# Refining a nanobody against a bacterial DNA alkylation repair enzyme

The target was a bacterial enzyme that repairs alkylated DNA. The nanobody's site on it was a mostly helical surface, mixing hydrophobic side chains with polar and charged ones.

Target sequence: MGFFANSKHGLAKAFEWSKHENEFIKRAGFVIMAAYGFADKAAGNEVFEQFFPVIEREANDDRIYVKKAVNWTLRNVGKRNVDLKKRAIVVAKRILAINSKSAKWIAKNAINELEKPDVNILNYPRNIYKPALLRVNR

Starting nanobody: QVQLQESGGGLVQPGGSLRLSCAASGDISNFLIQGWYRQSPGKQRELVATIFSDGSTNHVYSVKGRFTISRENAKNAWYLQMNSLKPEDTGVYYCHALSDDLRSSWGQGTQVTVSS

Co-folded model of the target and the binder:
Amino acid sequence: MGFFANSKHGLAKAFEWSKHENEFIKRAGFVIMAAYGFADKAAGNEVFEQFFPVIEREANDDRIYVKKAVNWTLRNVGKRNVDLKKRAIVVAKRILAINSKSAKWIAKNAINELEKPDVNILNYPRNIYKPALLRVNR
Amino acid sequence: QVQLQESGGGLVQPGGSLRLSCAASGDISNFLIQGWYRQSPGKQRELVATIFSDGSTNHVYSVKGRFTISRENAKNAWYLQMNSLKPEDTGVYYCHALSDDLRSSWGQGTQVTVSS
């Protein structure tokens, strides 16, 4: 289930909440970011590059709902297009080096998905990334 | 759309310092993010540092401890203090602002060259 993040303040709240000490507020911050990663069709890569330092900073949080939301955000951003996939894999490899059970799980899970040959790449924004299966050759 | 103009680039020796400035043509107080990106020869543009609407900052790993982003809302300006510069910091530096509807504004870029 995706969270709609088209309110004017949704992404500002997500960044604010991502550093909150309360587990469920921090989870909500990452859920908003994951929803932007999946649902936004137009924003350029620079928006999602802002998510990577936040993901890395919180990767050592062992709380299960935070860990899962951090991982989900990384995977969603990495599935937007081929360039963000490459970046997300680099970030995941840095996270793998963190001495934390959550960081190792987040990284291994993300790398396993993103490195699959059949990973579902959304190709957003589509004015830049035009998937062959969606092209009309008429 | 807000227009952005960088200044402060130049040639500097390794270990030296530069301060980049970005001036915006309009009010930036309602923007989500101001930041700096750079593009090194043969590479894609990459994030360097961010300042968020709440005043908190992020710096990428390669510049942490050496670069500091700051902002003056009253002047519609933000800055990148770059210390302990290395040859790998060479590139074109772009200021960036992100509005609350996720539209980017970019400067024209300023060259930073770090060489002996």

All structures and binding effects described here came from computation rather than measurement. Residues are numbered sequentially along each chain, not by an antibody scheme. Each step made one or more replacements in the working design, meaning the best nanobody so far.

## The CDRs along the helical face

Step 1 combined F52W and S53R in CDR2 with L102D in CDR3. According to the prediction, this variant bound far worse than the starting nanobody. F52 had rested against target F15, S53 had grazed target A12, and L102 had lain against target Y36 and A43. The variant had no reliable pose, so new contacts could not be read. A charge in leucine's hydrophobic spot was one plausible cost, and extra bulk in CDR2 another.

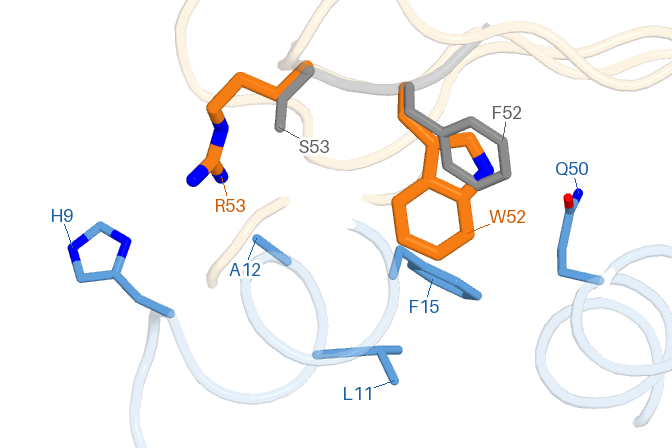
F52W and S53R laid onto the earlier pose, with old side chains gray, new ones orange, and target residues, including A12 and F15, blue. Throughout, dashed lines are the polar contacts of just the one model drawn; the text counts only contacts that most of the models share.

Step 2 made S104M in CDR3, which probably impaired binding, as modelled. Serine had hydrogen-bonded to target E46, whereas methionine could only lean against it. The nanobody gained contacts from Y37 to target E49 and S56 to target K19, but lost those from H96 to target E46 and D100 to target K8. A small hydroxyl seemed to suit the E46 carboxylate better than a long, nonpolar chain.

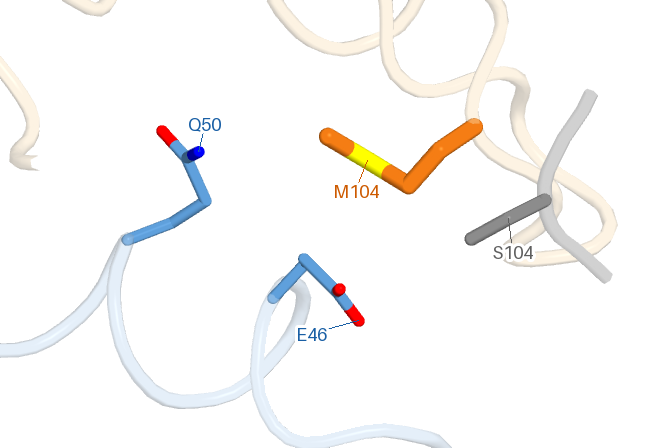
S104M beside target E46 and Q50.

Step 3 tried S56D in CDR2, and predicted affinity was reduced. Serine had only brushed target K19, while aspartate formed a salt bridge with it. That apparently favorable contact did not explain the loss.

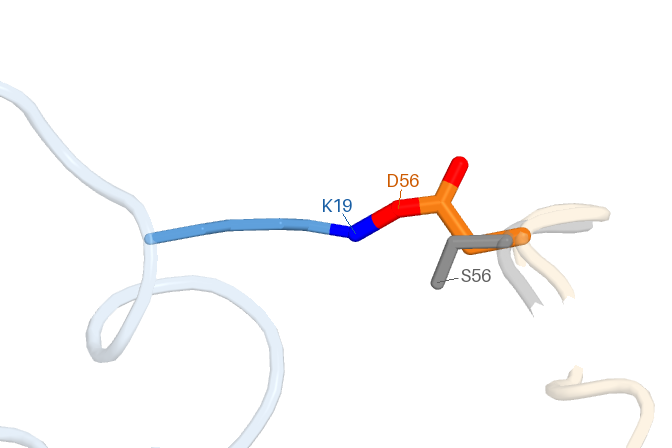
S56D beside target K19.

Step 4 joined L32V in CDR1 to L98Y and D100T in CDR3. The prediction had this variant binding far worse than the working design. L32 had covered target L11 and A12, L98 had met target V47, and D100 had touched target K8. No dependable pose emerged. Valine may have been too short or tyrosine too bulky, but the effects could not be separated.

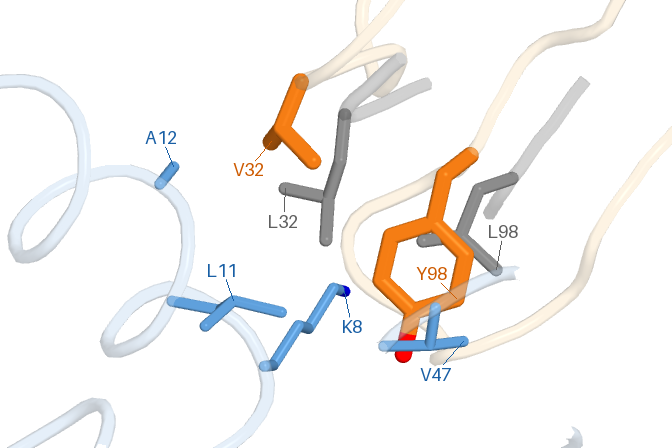
L32V and L98Y near target K8, L11, A12 and V47.

Step 5 introduced T50R in CDR2, which was predicted to impair binding severely. Threonine had sat against target Q50 and hydrogen-bonded to it, and with arginine the nanobody could not be placed with confidence. The long, charged side chain probably did not fit this central position.

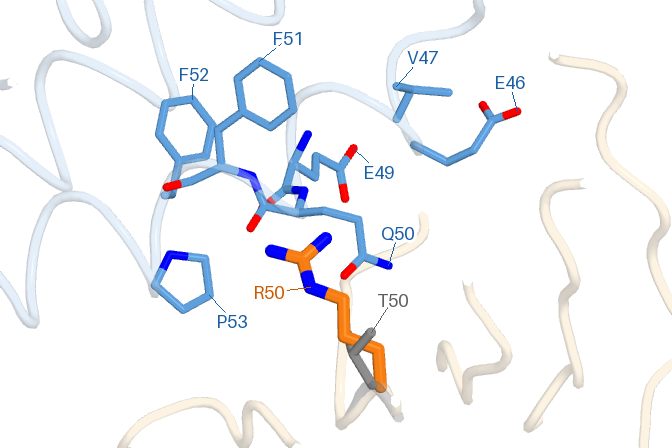
T50R laid onto the earlier pose, near target E46, E49, Q50 and P53.

Step 6 brought together F52L, S56D and D100Y. Computed affinity improved, and this became the working design. Leucine kept the contact with target F15, D56 lay along target K19 and formed a salt bridge, and tyrosine took over the contact with target K8. Nanobody T50 lost its hydrogen bond to target Q50. Since S56D alone had hurt, the gain probably depended on one or both of its companions.

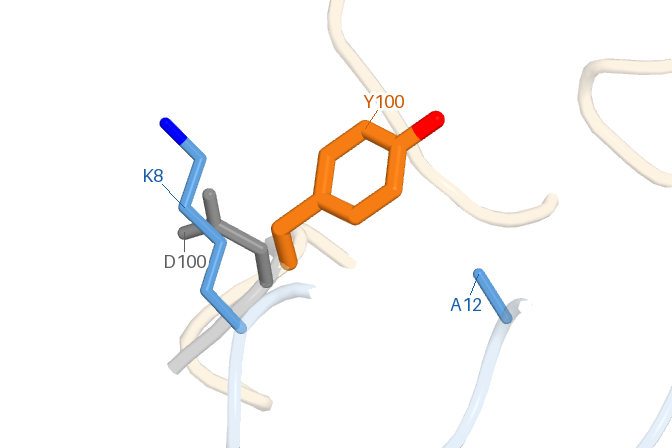
D100Y beside target K8 and A12.

## Hydrophobic contacts and their polar neighbors

Step 7 made D56Q, L102V and S104R. According to the prediction, the variant bound far worse than the working design, and its pose was uncertain. Glutamine removed the charge that had paired with target K19, valine shortened the side chain facing target Y36, and arginine displaced the hydroxyl bonded to target E46. Offering that glutamate an opposite charge was not enough to carry the combination.

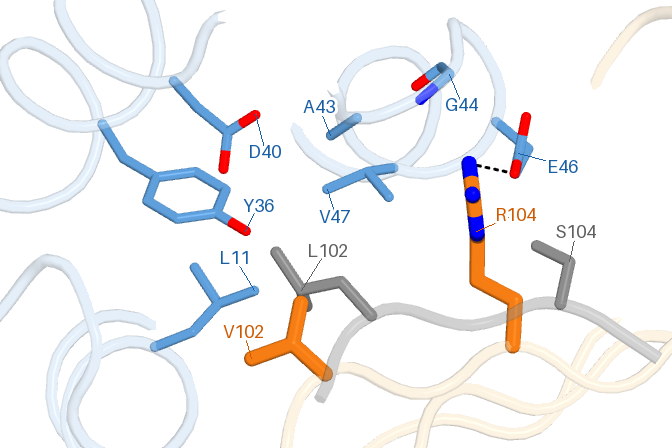
L102V and S104R near target Y36, A43, E46 and V47.

Step 8 combined I33D in CDR1 with D56N and L98M, a set expected to impair binding greatly. I33 had nestled against target F15 and Q50, D56 had paired with target K19, and L98 had touched target V47. Without a trustworthy pose the cause stayed open, though burying aspartate beside an aromatic ring would likely be costly.

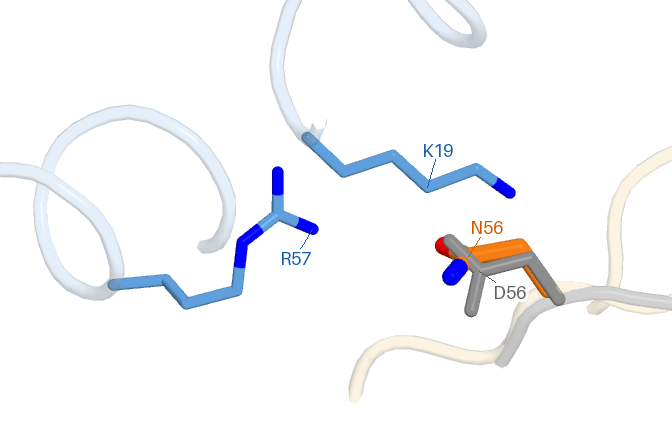
D56N laid onto the earlier pose, near target K19 and R57.

Step 9 tried L32I, L102D and S104T, after which modelled affinity was sharply reduced. The old residues had contacted target L11 and A12, Y36, and E46, respectively, and the variant found no convincing placement. L102D was the most drastic chemical change and had also appeared in step 1, making it a suspect, although it was never tested alone.

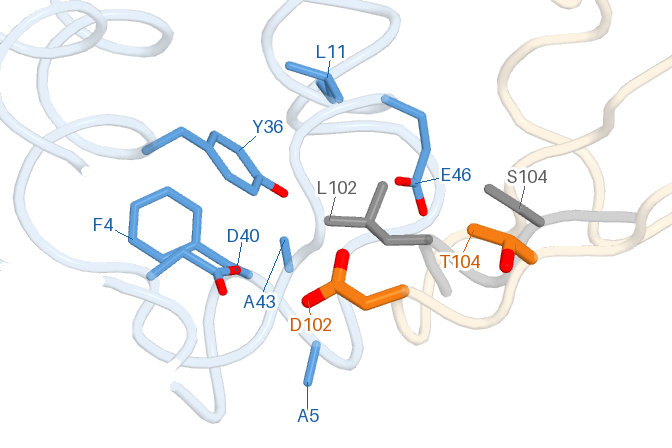
L102D and S104T near target L11, Y36, D40 and E46.

Step 10 introduced L32V, Y100G and L102F. This variant was predicted to bind far worse than the working design. Valine kept target A12 but lost L11, and glycine only skimmed target S7, K8 and L11. Phenylalanine reached target L11 and V47 as well as Y36, while nanobody H96 gained a hydrogen bond to target Q50 and L98 reached target L11. These additions may have been outweighed by the lost packing or by a loop loosened by glycine.

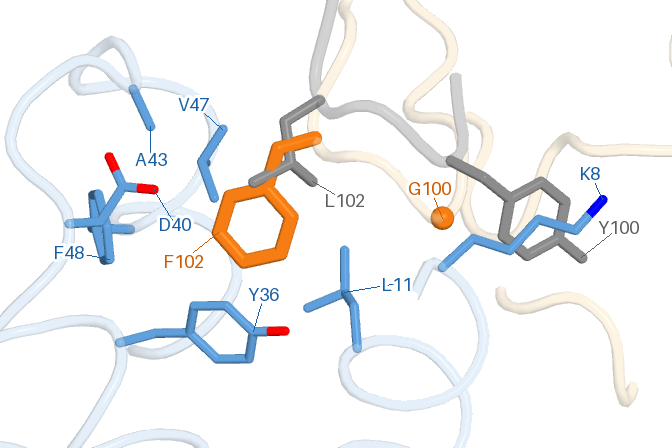
L102F and Y100G near target K8, L11, Y36 and V47.

## Around target Q50 and K19

Step 11 made L98T alone, which probably improved binding, according to the computation, and was carried forward. Threonine preserved the contact with target V47 and added a hydrogen bond to target Q50. With both a methyl and a hydroxyl group, it seemed well matched to this border between nonpolar and polar surface. Farther away, nanobody D56 gained a salt bridge to target R57.

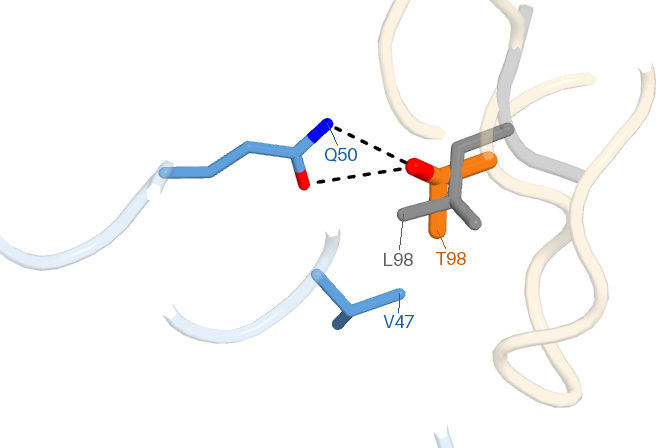
L98T beside target V47 and Q50.

Step 12 combined L32G, D54E in CDR2, and S104K. Predicted affinity was greatly reduced, and no pose could be trusted. Glycine removed the side chain that had covered target L11 and A12, glutamate lengthened a salt-bridge partner of target K19, and lysine replaced the serine bonded to target E46. Like methionine and arginine before it, lysine may have been too long for that position.

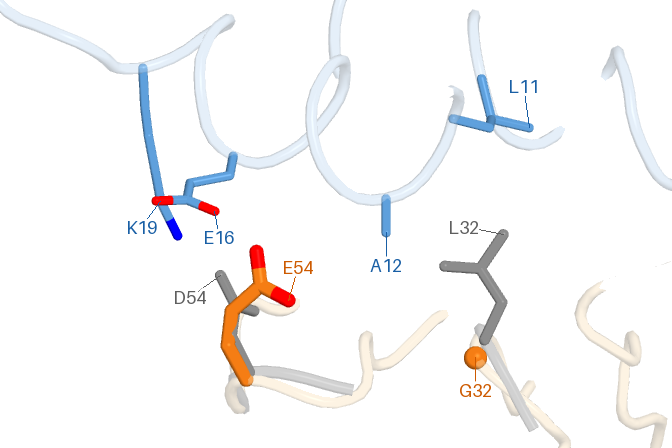
D54E and L32G laid onto the earlier pose, near target L11, A12, E16 and K19.

Step 13 tried S53N. According to the prediction, the variant bound about as well as the working design, which was retained. Neither serine nor asparagine made a lasting contact with the target, so this mild polar exchange apparently had little to alter.

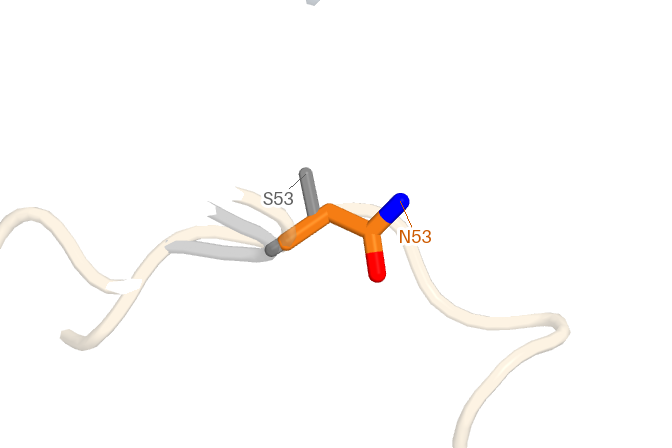
S53N, with no target residue close enough to be drawn.

Step 14 made D56E, which was expected to make little difference to binding. Glutamate lay along target K19 and bridged to both K19 and R57, just as aspartate had. Those flexible basic side chains could presumably accommodate either length of acid. The working design kept D56.

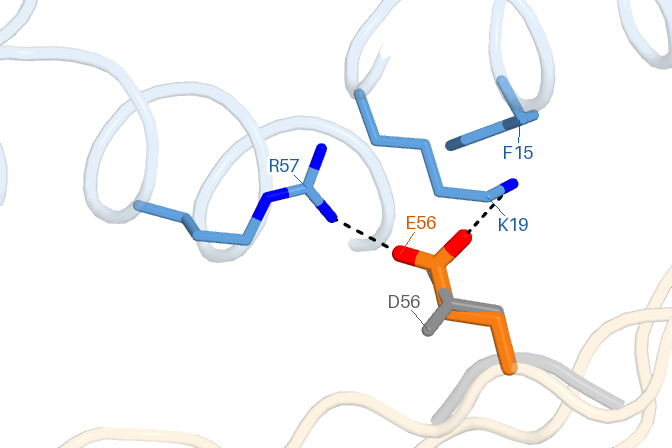
D56E near target F15, K19 and R57.

Step 15 joined I33L, T50Q and Y100K, and computed affinity was reduced. Leucine still met target F15 and Q50. The nanobody's new glutamine hydrogen-bonded to the backbone of target Q50 and touched target P53. Lysine lost tyrosine's contact with target K8, perhaps through repulsion between like charges. Nanobody D56 and N58 also let go of target R57, and framework L47 lost its packing against target E49, so the losses extended beyond the replaced positions.

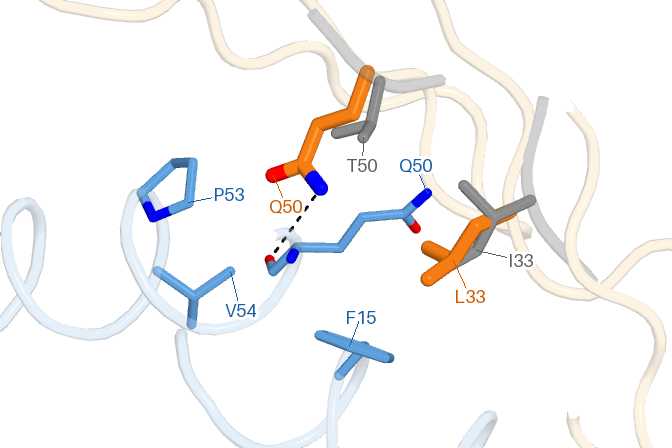
I33L and T50Q near target F15, Q50, P53 and V54.

Step 16 introduced L52K, Y100W and L102I. The prediction had this variant binding far worse than the working design, with no reliable placement. L52 had rested on target F15, Y100 on target K8, and L102 on target L11, Y36 and A43. Setting a charge against target F15 was a plausible cause, though the larger ring or altered branching could have contributed.

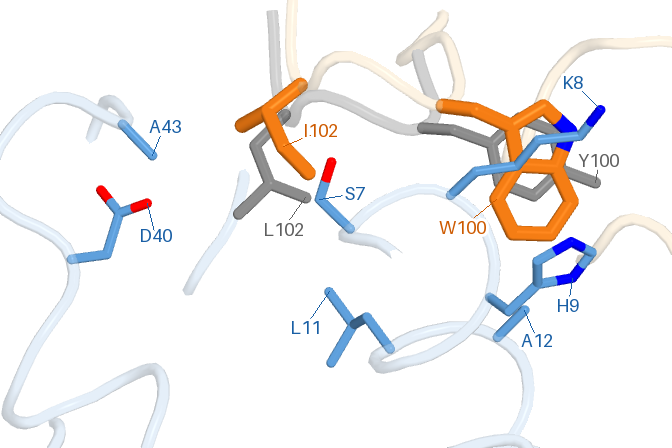
L102I and Y100W laid onto the earlier pose, near target K8, L11, A12 and A43.

Step 17 combined I33T with Y100H and D101S in CDR3. Together they were predicted to improve binding, and all were kept. Threonine gave up target F15 but stayed against target Q50 and added a hydrogen bond to it. Histidine left target K8 and only grazed A12, while nanobody position 101 had no persistent contact before or after. The new bond echoed L98T, but its share of the gain was not isolated.

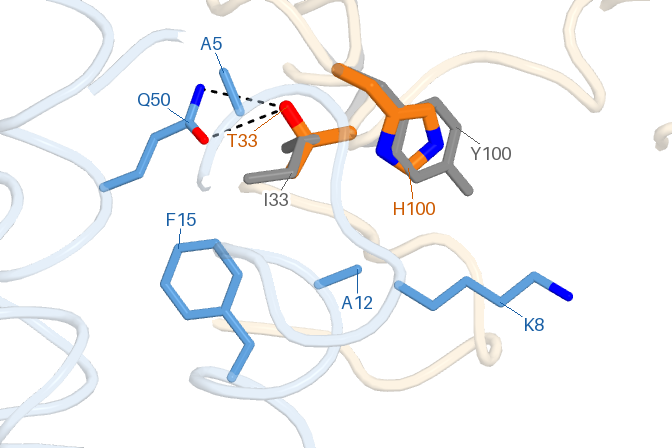
I33T and Y100H near target K8, A12, F15 and Q50.

## The interface as a whole

The design from step 17 was the best overall, predicted to bind far better than the start. It carried I33T, F52L, S56D, L98T, D100H and D101S.

Final nanobody: QVQLQESGGGLVQPGGSLRLSCAASGDISNFLTQGWYRQSPGKQRELVATILSDGDTNHVYSVKGRFTISRENAKNAWYLQMNSLKPEDTGVYYCHATSHSLRSSWGQGTQVTVSS

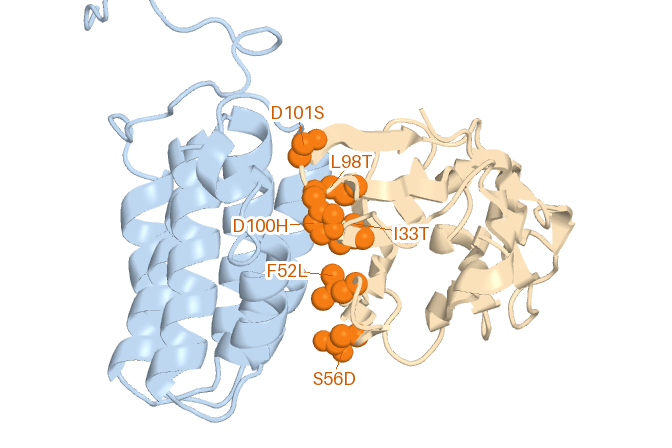
The final complex, with the target pale blue, the nanobody pale orange, and side chains that differ from the start as orange spheres.

At the center of the site, the predictions favored small hydroxyl-bearing residues: threonines at nanobody positions 33, 50 and 98 around target Q50, and serine at 104 against target E46. Beside them, they favored leucines at 32, 52 and 102, covering target L11 and A12, F15, and Y36, A43 and V47, respectively. Acids at nanobody 54 and 56 paired with target K19, and either aspartate or glutamate at 56 also reached target R57, although S56D was unfavorable on its own. Framework Y37, R45, L47 and W106 supported the interface around target E46 to P53 and were never varied.

The predictions disfavored long side chains at nanobody positions 50 and 104. Less certainly, because those replacements came in groups, they also disfavored shrinking L32 or placing a charge at 33, 52 or 102.